A binder for this bacterial DUF427 domain-containing protein faced a mixed chemical problem. The site combined aromatic and aliphatic side chains on strands with polar, glycine-containing loops, so a partner had to cover nonpolar surface while satisfying the hydrogen-bonding groups beside it.

The target sequence was: MKAIFNGSLLAESDDIVYVDGNPYFPREAMQIQYFRDSRHTSVCGWKGKARYWDLIVDDQIITNVAWSYETPKPDAEAIRYRFAFYSGKGVDVS

The starting design, a 91-residue minibinder, was: NPPMSESELKRRLARYMQRLGLAFYGGKGSAAPERVLREMIALLEQAARESEISEVFRRALREFREALAEGAEKRRMLQILDEYPEKFQPP

Modelled complex:
């Protein structure tokens, strides 16, 4: 599976975990130079606290394009440190 | 036919958000934002006729109608693209 923004490869892996229909990439698959920590967070009742990441590529900043769970609740352990993308923010995940 | 579930409604709206996001951020393909707004509005109206829909969808319907009435201006479309992906694709 690949995550591409405007011709730039953001992540690629065949080690994908699906939760709630969202594909989660492993941390090592991420091209970390394209991401910046966001101050935004959210809480899912069963997954725990999500932290968010901005995309920085080709002089563009796209806010809160991806999320990860660093301290997931027990039932979401399989996605600890993994990354998922919003489909509506210009990232093509295929 | 049974009413569309909220999960299915979110999935279909997220696909519209994907088309808009690819056009407005990535420059790929024609956005045709007025057509996309009309299609999302029609989908939300159908869902509302079939059952009581939750506040997130009622608000979306109002805001999409307002955006369409304003001519789908880029600034308004970028505001929609900033807010609604999280509403339709929860983390």
């Amino acid at each position: 599976m690949k995550a591409i923004f405007n011709g730039s490869l953001l992540a690629e892996s065949d080690d994908i975990v699906y939760v709630d229909g969202n594909p989660y990439f492993p941390r090592e698959a991420m091209q970390i130079q394209y991401f910046r920590d966001s101050r935004h967070t959210s809480v899912c009742g069963w997954k725990g606290k999500a932290r968010y990441w901005d995309l920085i590529v080709d002089d563009q900043i796209i806010t809160n394009v991806a999320w990860s769970y660093e301290t997931p609740k027990p039932d979401a352990e399989a996605i600890r440190y993994r990354f998922a993308f919003y489909s509506g923010k210009g990232v093509d995940v295929s | 036919n049974p009413p569309m579930s909220e999960s299915e409604l979110k999935r279909r709206l997220a696909r519209y958000m994907q088309r808009l996001g690819l056009a407005f951020y990535g420059g790929k393909g024609s956005a045709a934002p007025e057509r996309v707004l009309r299609e999302m509005i029609a989908l939300l109206e159908q869902a509302a006729r079939e059952s009581e829909i939750s506040e997130v969808f009622r608000r979306a319907l109002r805001e999409f109608r307002e955006a369409l009435a304003e001519g789908a201006e880029k600034r308004r479309m970028l505001q929609i693209l900033d807010e609604y992906p999280e509403k339709f694709q929860p983390p």

It met the target through its first helix, fourth helix and C-terminal tail. All structures and effects on binding were computed, from a model's judgement of each predicted interface, and none was measured. Each variant was compared with the best design so far, here called the working design.

The first variant was Asp82Asn + Glu86Asp, in the fourth helix. Asp82 had formed a salt bridge with target Lys89 and a hydrogen bond with target Thr63, while Glu86 had bonded to target His40 and rested against target Tyr86. With these changes, predicted binding came out far weaker. Asn82 only hydrogen-bonded to the lysine, and Asp86 bonded to the tyrosine instead of the histidine. Lost charge pairing and shorter reach were both plausible causes.

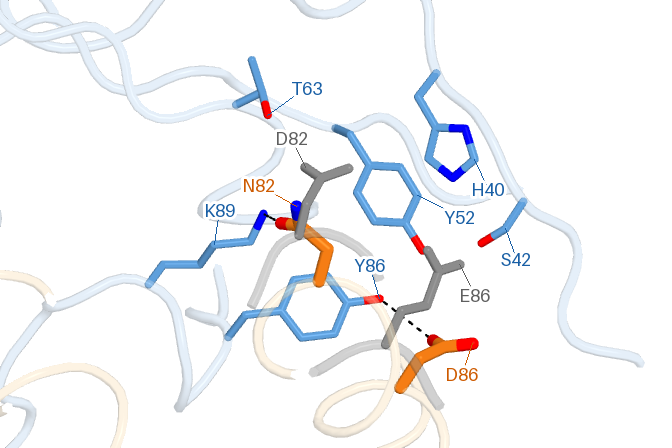
Asp82Asn + Glu86Asp near target His40, Thr63, Tyr86 and Lys89, with old side chains gray, new ones orange and target residues blue. Dashes in these pictures mark polar contacts in a single prediction; the description keeps to bonds found in a majority of the models.

Arg19Glu + Tyr25Trp altered the first helix, where Arg19 had no steady contact and Tyr25 lay against target Phe5, Ile62, Lys89 and Gly90. When the pair was modeled, the complex was greatly destabilized. The binder could not be placed reliably, so no contacts explained the loss.

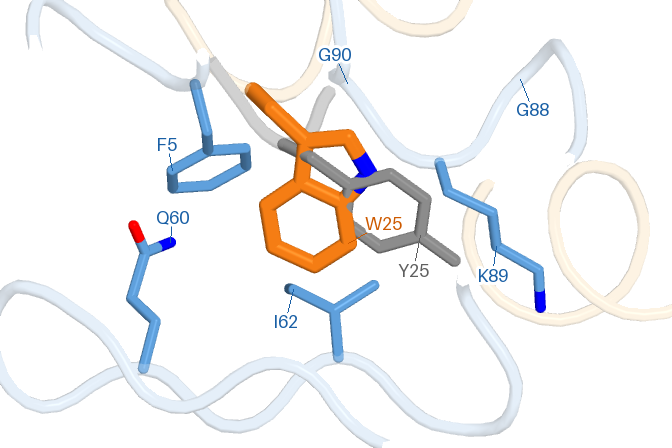
Tyr25Trp, from the paired variant, near target Phe5, Ile62, Lys89 and Gly90.

Tyr25Trp was then made alone, replacing the same ring. Introducing it lowered predicted binding, though less severely. The indole reached target Gln60 but left target Lys89, apparently a poor exchange. The milder loss suggested that the charge reversal at binder position 19 had added harm.

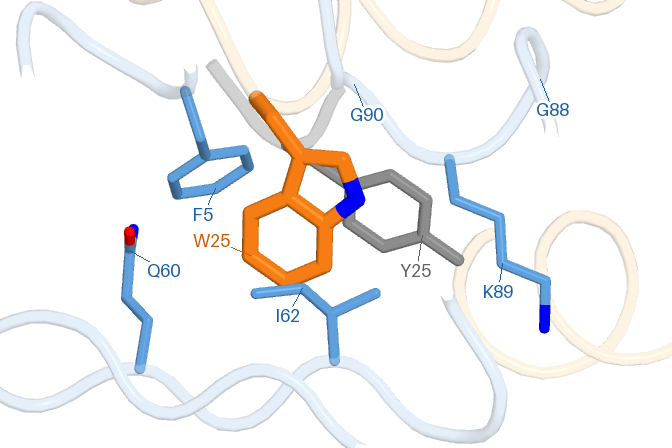
Tyr25Trp alone, beside target Phe5, Gln60, Ile62 and Lys89.

Tyr25Trp + Glu86Met combined that change with replacement of the glutamate bonded to target His40. The predicted result was an improvement in binding, and this became the working design. Trp25 touched target Phe5, Gln60 and Ile62, while Met86 spread across target His40, Tyr52, Asn64, Tyr86 and Lys89. Since tryptophan alone had fared worse, the gain pointed to methionine, whose flexible, nonpolar chain probably suited these rings better than a carboxylate.

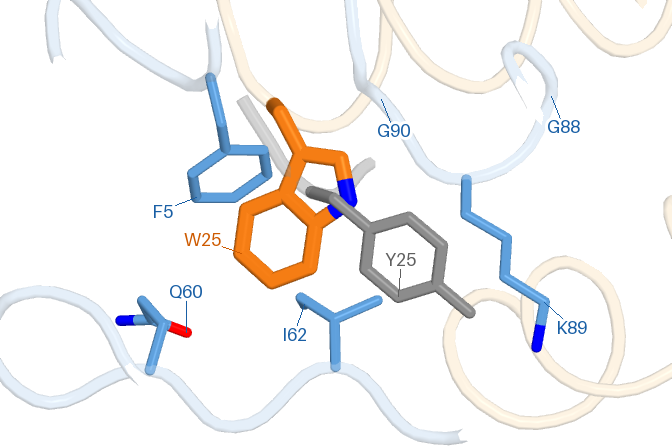
Tyr25Trp, made together with Glu86Met, near target Phe5, Gln60 and Ile62.

Gln89Ser shortened a tail residue that hydrogen-bonded to target Asn22 and the backbone of target Phe85, and lay against target Tyr86. With serine in the binder, predicted affinity fell sharply. No dependable binding mode emerged; serine was presumably too short to bridge those partners.

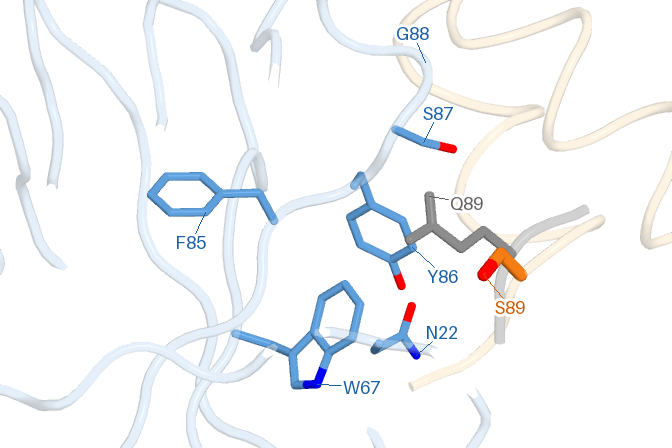
Gln89Ser near target Asn22, Phe85, Tyr86 and Ser87.

Pro90Asp changed the next tail residue, whose backbone bonded to target Asn22. This variant was a stronger predicted binder and was carried forward. The backbone bond persisted and the side chain found no partner, so the contacts did not explain the gain.

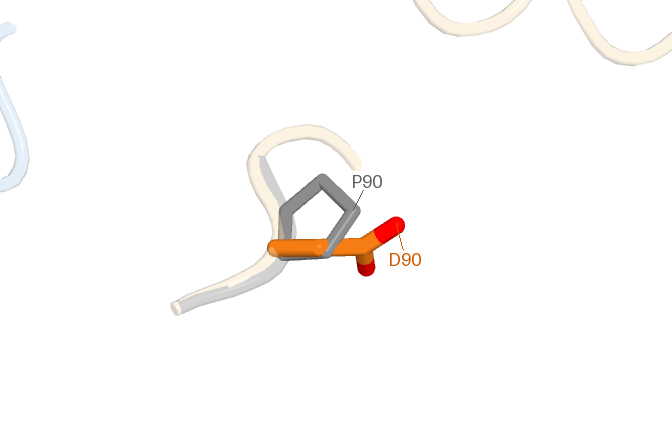
Pro90Asp, with no target residue close enough to be drawn.

Gln89Leu + Asp90Glu replaced the glutamine bonded to target Asn22, Phe85 and Ser87, and lengthened the neighbor whose backbone also held that asparagine. With both, computed binding came out much weaker. The binder's placement became uncertain. Leucine could not form the amide's hydrogen bonds, a likely cause, although the glutamate may have contributed.

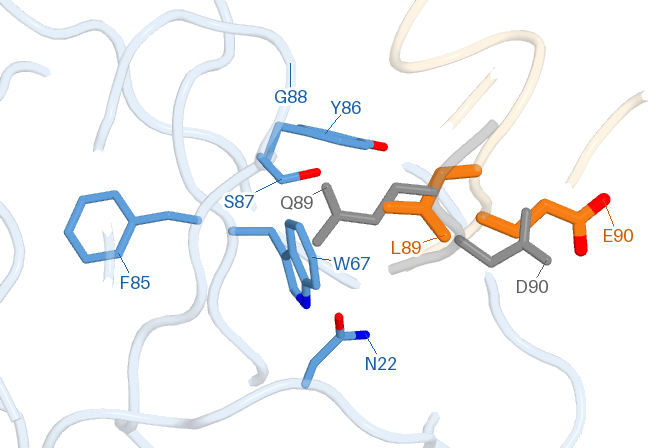
Gln89Leu + Asp90Glu near target Asn22, Phe85, Tyr86 and Ser87.

Met86Glu + Gln89Gly removed the methionine from the patch around target Tyr52 and stripped away the glutamine's hydrogen-bonding side chain. When this was modeled, the complex was strongly destabilized. Again no arrangement was trustworthy, consistent with disturbing both anchors, though their shares could not be separated.

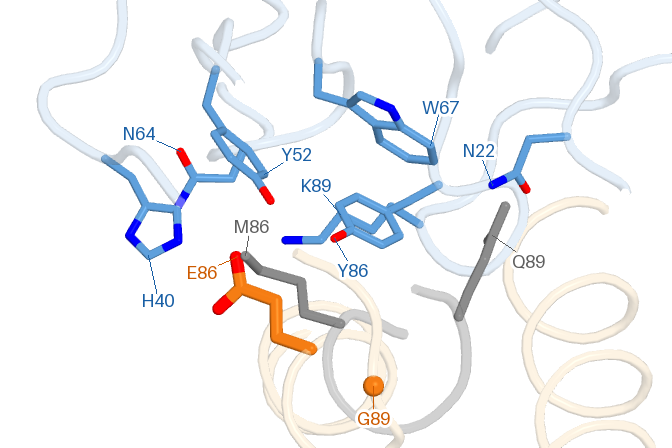
Met86Glu + Gln89Gly laid onto the earlier design's pose, near target Asn22, His40, Tyr52 and Tyr86.

Asp90Tyr put a ring where only the binder's backbone had engaged target Asn22. Introducing it lowered predicted binding greatly. That bond survived, leaving the contacts uninformative; added bulk or lost charge might have mattered.

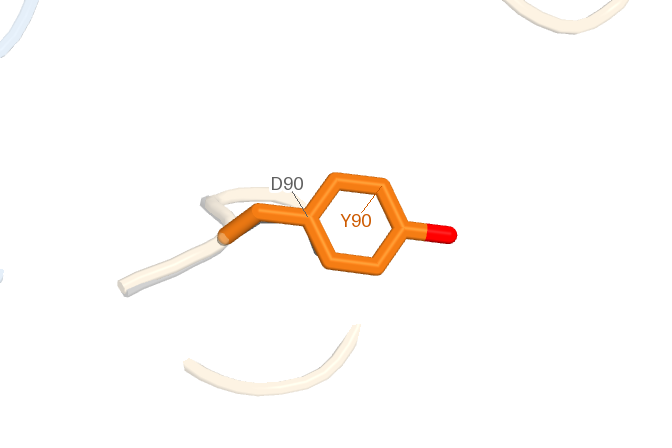
Asp90Tyr, with no target residue within drawing distance.

Gly21Leu + Met86Ile changed a first-helix glycine that grazed target Gly88 and Gly90, along with the methionine lying across the aromatic patch. The expected result was a large loss of binding. Leu21 reached target Ile62, but Ile86 retained only target Tyr86 and Lys89, and binder Leu22 left target Asp92. The shorter, branched isoleucine probably filled the patch poorly, while the leucine may have displaced the first helix.

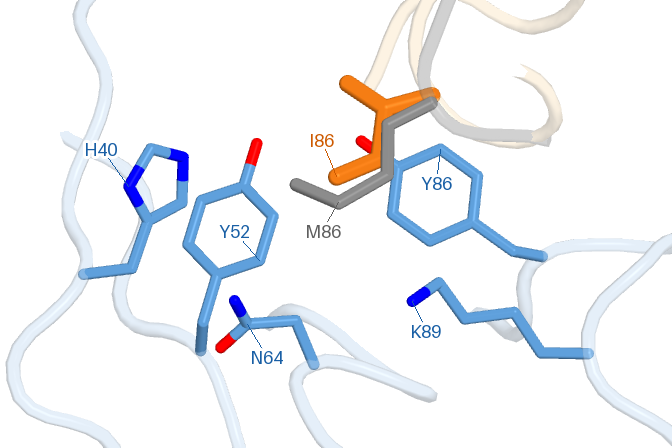
Met86Ile near target His40, Tyr52, Asn64, Tyr86 and Lys89.

Pro33Leu + Ser51Gly, in the second helix and a loop, involved residues without steady target contacts. With the pair in place, predicted affinity rose, and the working design took on both. Neither new residue engaged the target, but the backbone of binder Trp25 gained a hydrogen bond to target Asn6, while binder Pro85 left target Tyr86. The effect seemed indirect, perhaps an adjustment of the fold, and could not be assigned to either change.

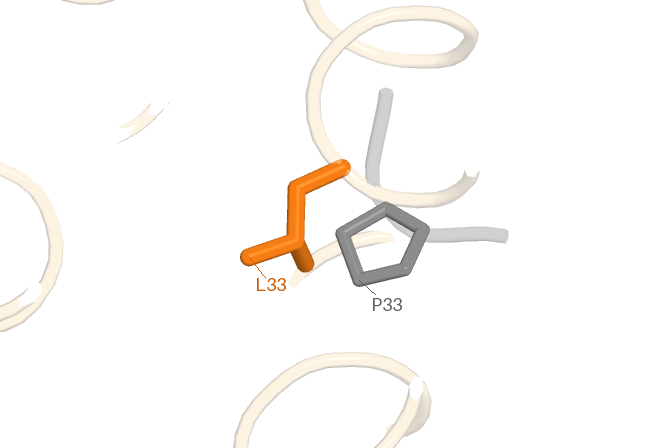
Pro33Leu, with no target residue near enough to show.

Leu22Asn placed an amide where the first helix rested on target Gly90 and Asp92. This variant was a far weaker predicted binder. Asn22 merely brushed the glycine, suggesting that this flat spot needed nonpolar coverage.

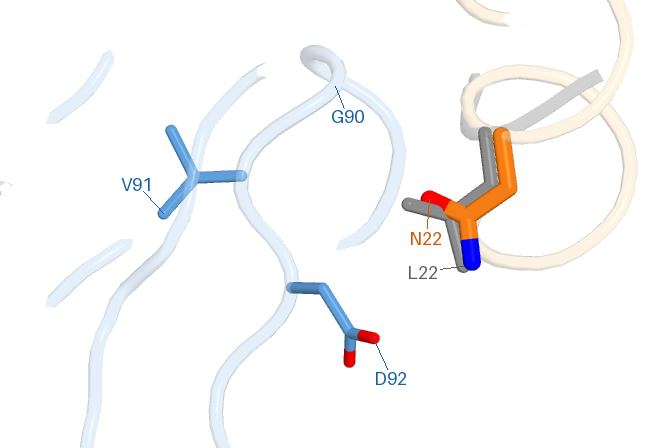
Leu22Asn beside target Gly90, Val91 and Asp92.

Asp90Asn neutralized the tail residue whose backbone bonded to target Asn22. With it, modeled binding came out much weaker. The backbone bond switched to target Lys47, and although binder Gln18 gained bonds to target Asp92 and Val93, binder Trp25 lost target Phe5, Asn6 and Gln60. Because aspartate had outperformed proline, tyrosine and the similarly sized asparagine, its charge may have helped position the binder, despite forming no salt bridge with the target.

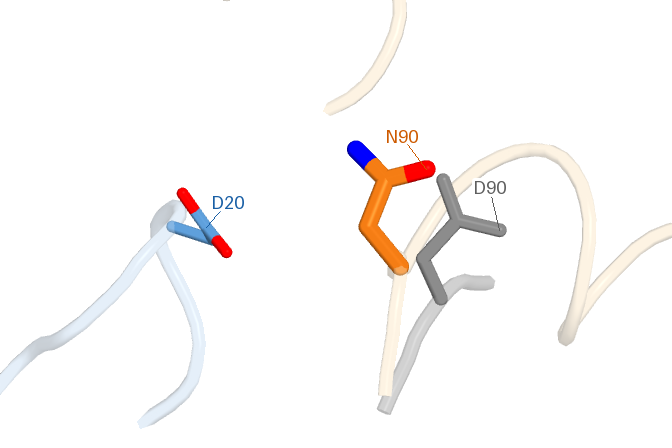
Asp90Asn near target Asp20.

Met17Arg changed a first-helix residue that lightly touched target Gly88. When it was modeled, the complex was markedly destabilized. Arg17 only skimmed target Ser87 and Gly88, and binder Gln18 lost that serine. Small gains elsewhere did not compensate, perhaps because a bulky, unpaired charge sat badly beside this loop.

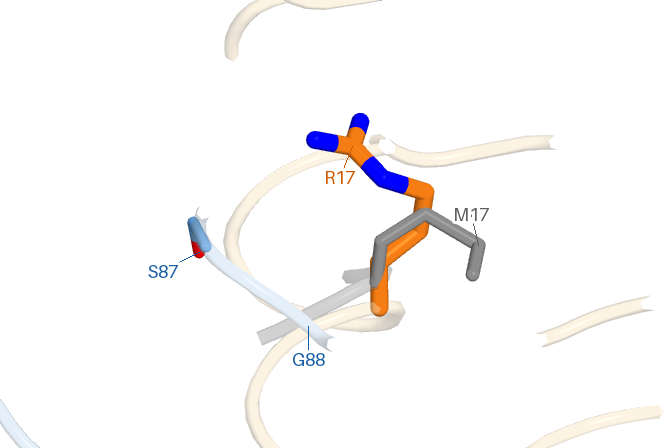
Met17Arg beside target Ser87 and Gly88.

Pro85Asp replaced a fourth-helix ring lying against target Gly88 and Lys89. Introducing it lowered predicted binding substantially. Asp85 touched target Tyr86 and bonded to the backbone of target Gly88, but binder Asp82 lost its hydrogen bond to target Thr63 and its backbone bond to target Lys89. The proline had probably helped hold this segment in register.

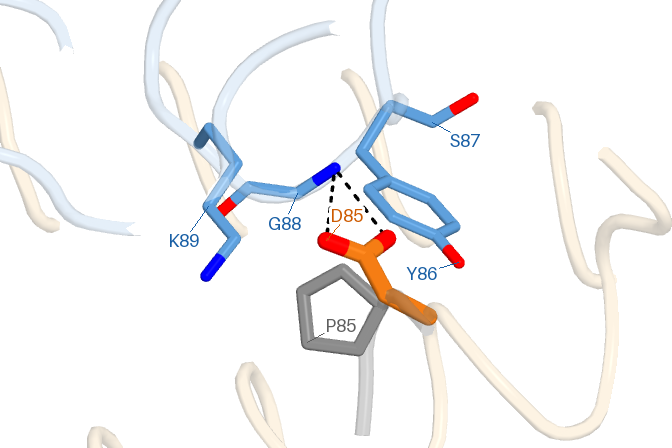
Pro85Asp near target Tyr86, Gly88 and Lys89.

Ala14Asp altered a first-helix residue at the margin of target Ser87. The predicted result was essentially no change in binding, and the alanine was kept. Asp14 made no steady contact, so its charge presumably remained in solvent.

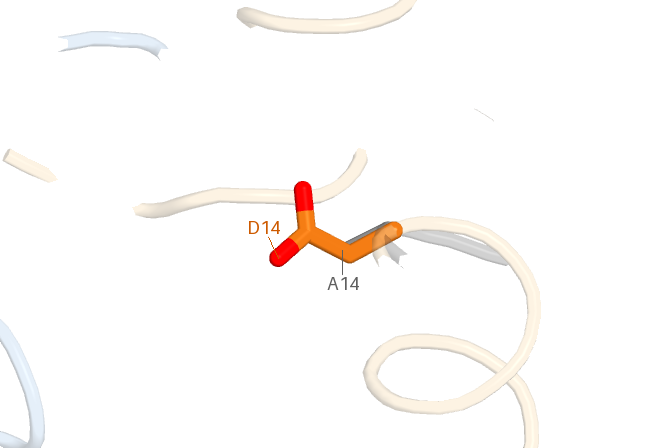
Ala14Asp, with no target residue close enough to appear.

Trp25His + Pro91Trp changed both ends of the interface. Trp25 had covered target Phe5, Gln60, Ile62 and Gly90, while the terminal Pro91 lay against target Tyr52 and Trp67, its backbone bonded to target Lys47 and Tyr69. With both changes, predicted affinity fell steeply. His25 touched only target Lys89 and Gly90; Trp91 reached target Ser42, Val43 and Cys44 but gave up both tyrosines. Either the smaller ring at 25 or the larger one at 91 could have been responsible.

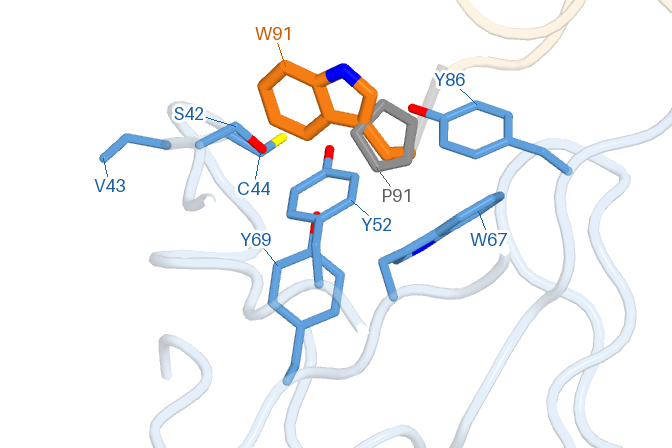
Pro91Trp near target Ser42, Val43, Cys44, Tyr52, Trp67 and Tyr69.

The best design overall carried Tyr25Trp + Pro33Leu + Ser51Gly + Glu86Met + Pro90Asp. It was predicted to bind far better than the start, through a confidently modeled interface.

Its sequence was: NPPMSESELKRRLARYMQRLGLAFWGGKGSAALERVLREMIALLEQAAREGEISEVFRRALREFREALAEGAEKRRMLQILDEYPMKFQDP

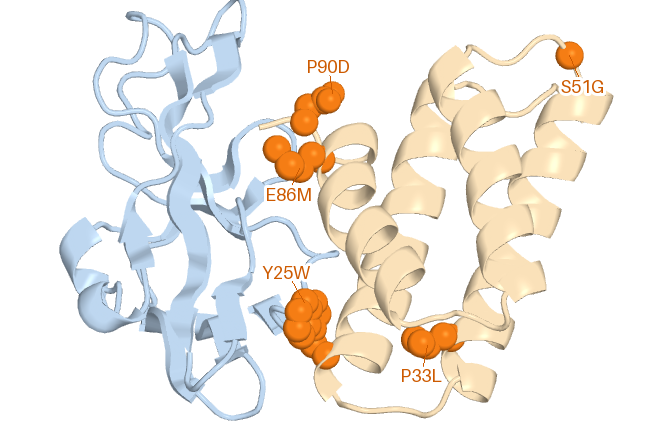
The final complex, with the target pale blue, the binder pale orange and side chains that differ from the start as orange spheres.

Taken together, the predictions favored a long, flexible, nonpolar side chain, methionine, at binder position 86, against the target's His40, Tyr52 and Tyr86. In the binder's tail they favored glutamine at 89 to hydrogen-bond with target Asn22 and the Phe85–Ser87 stretch, and aspartate at 90. The first helix needed leucine at 22, and the better designs all had a large aromatic at 25 over target Phe5 and Ile62, although tryptophan was no gain by itself. Binder Pro85 was worth keeping, as were, on evidence from paired changes only, Asp82 opposite target Lys89 and the compact Pro91 against target Trp67. Leu33 and Gly51 helped as a pair, away from the interface. The predictions disfavored shortening or removing the amide at binder position 89, a neutral residue at 90, a polar one at 22, and charges at 17 or 85 beside the target's Ser87–Gly90 loop.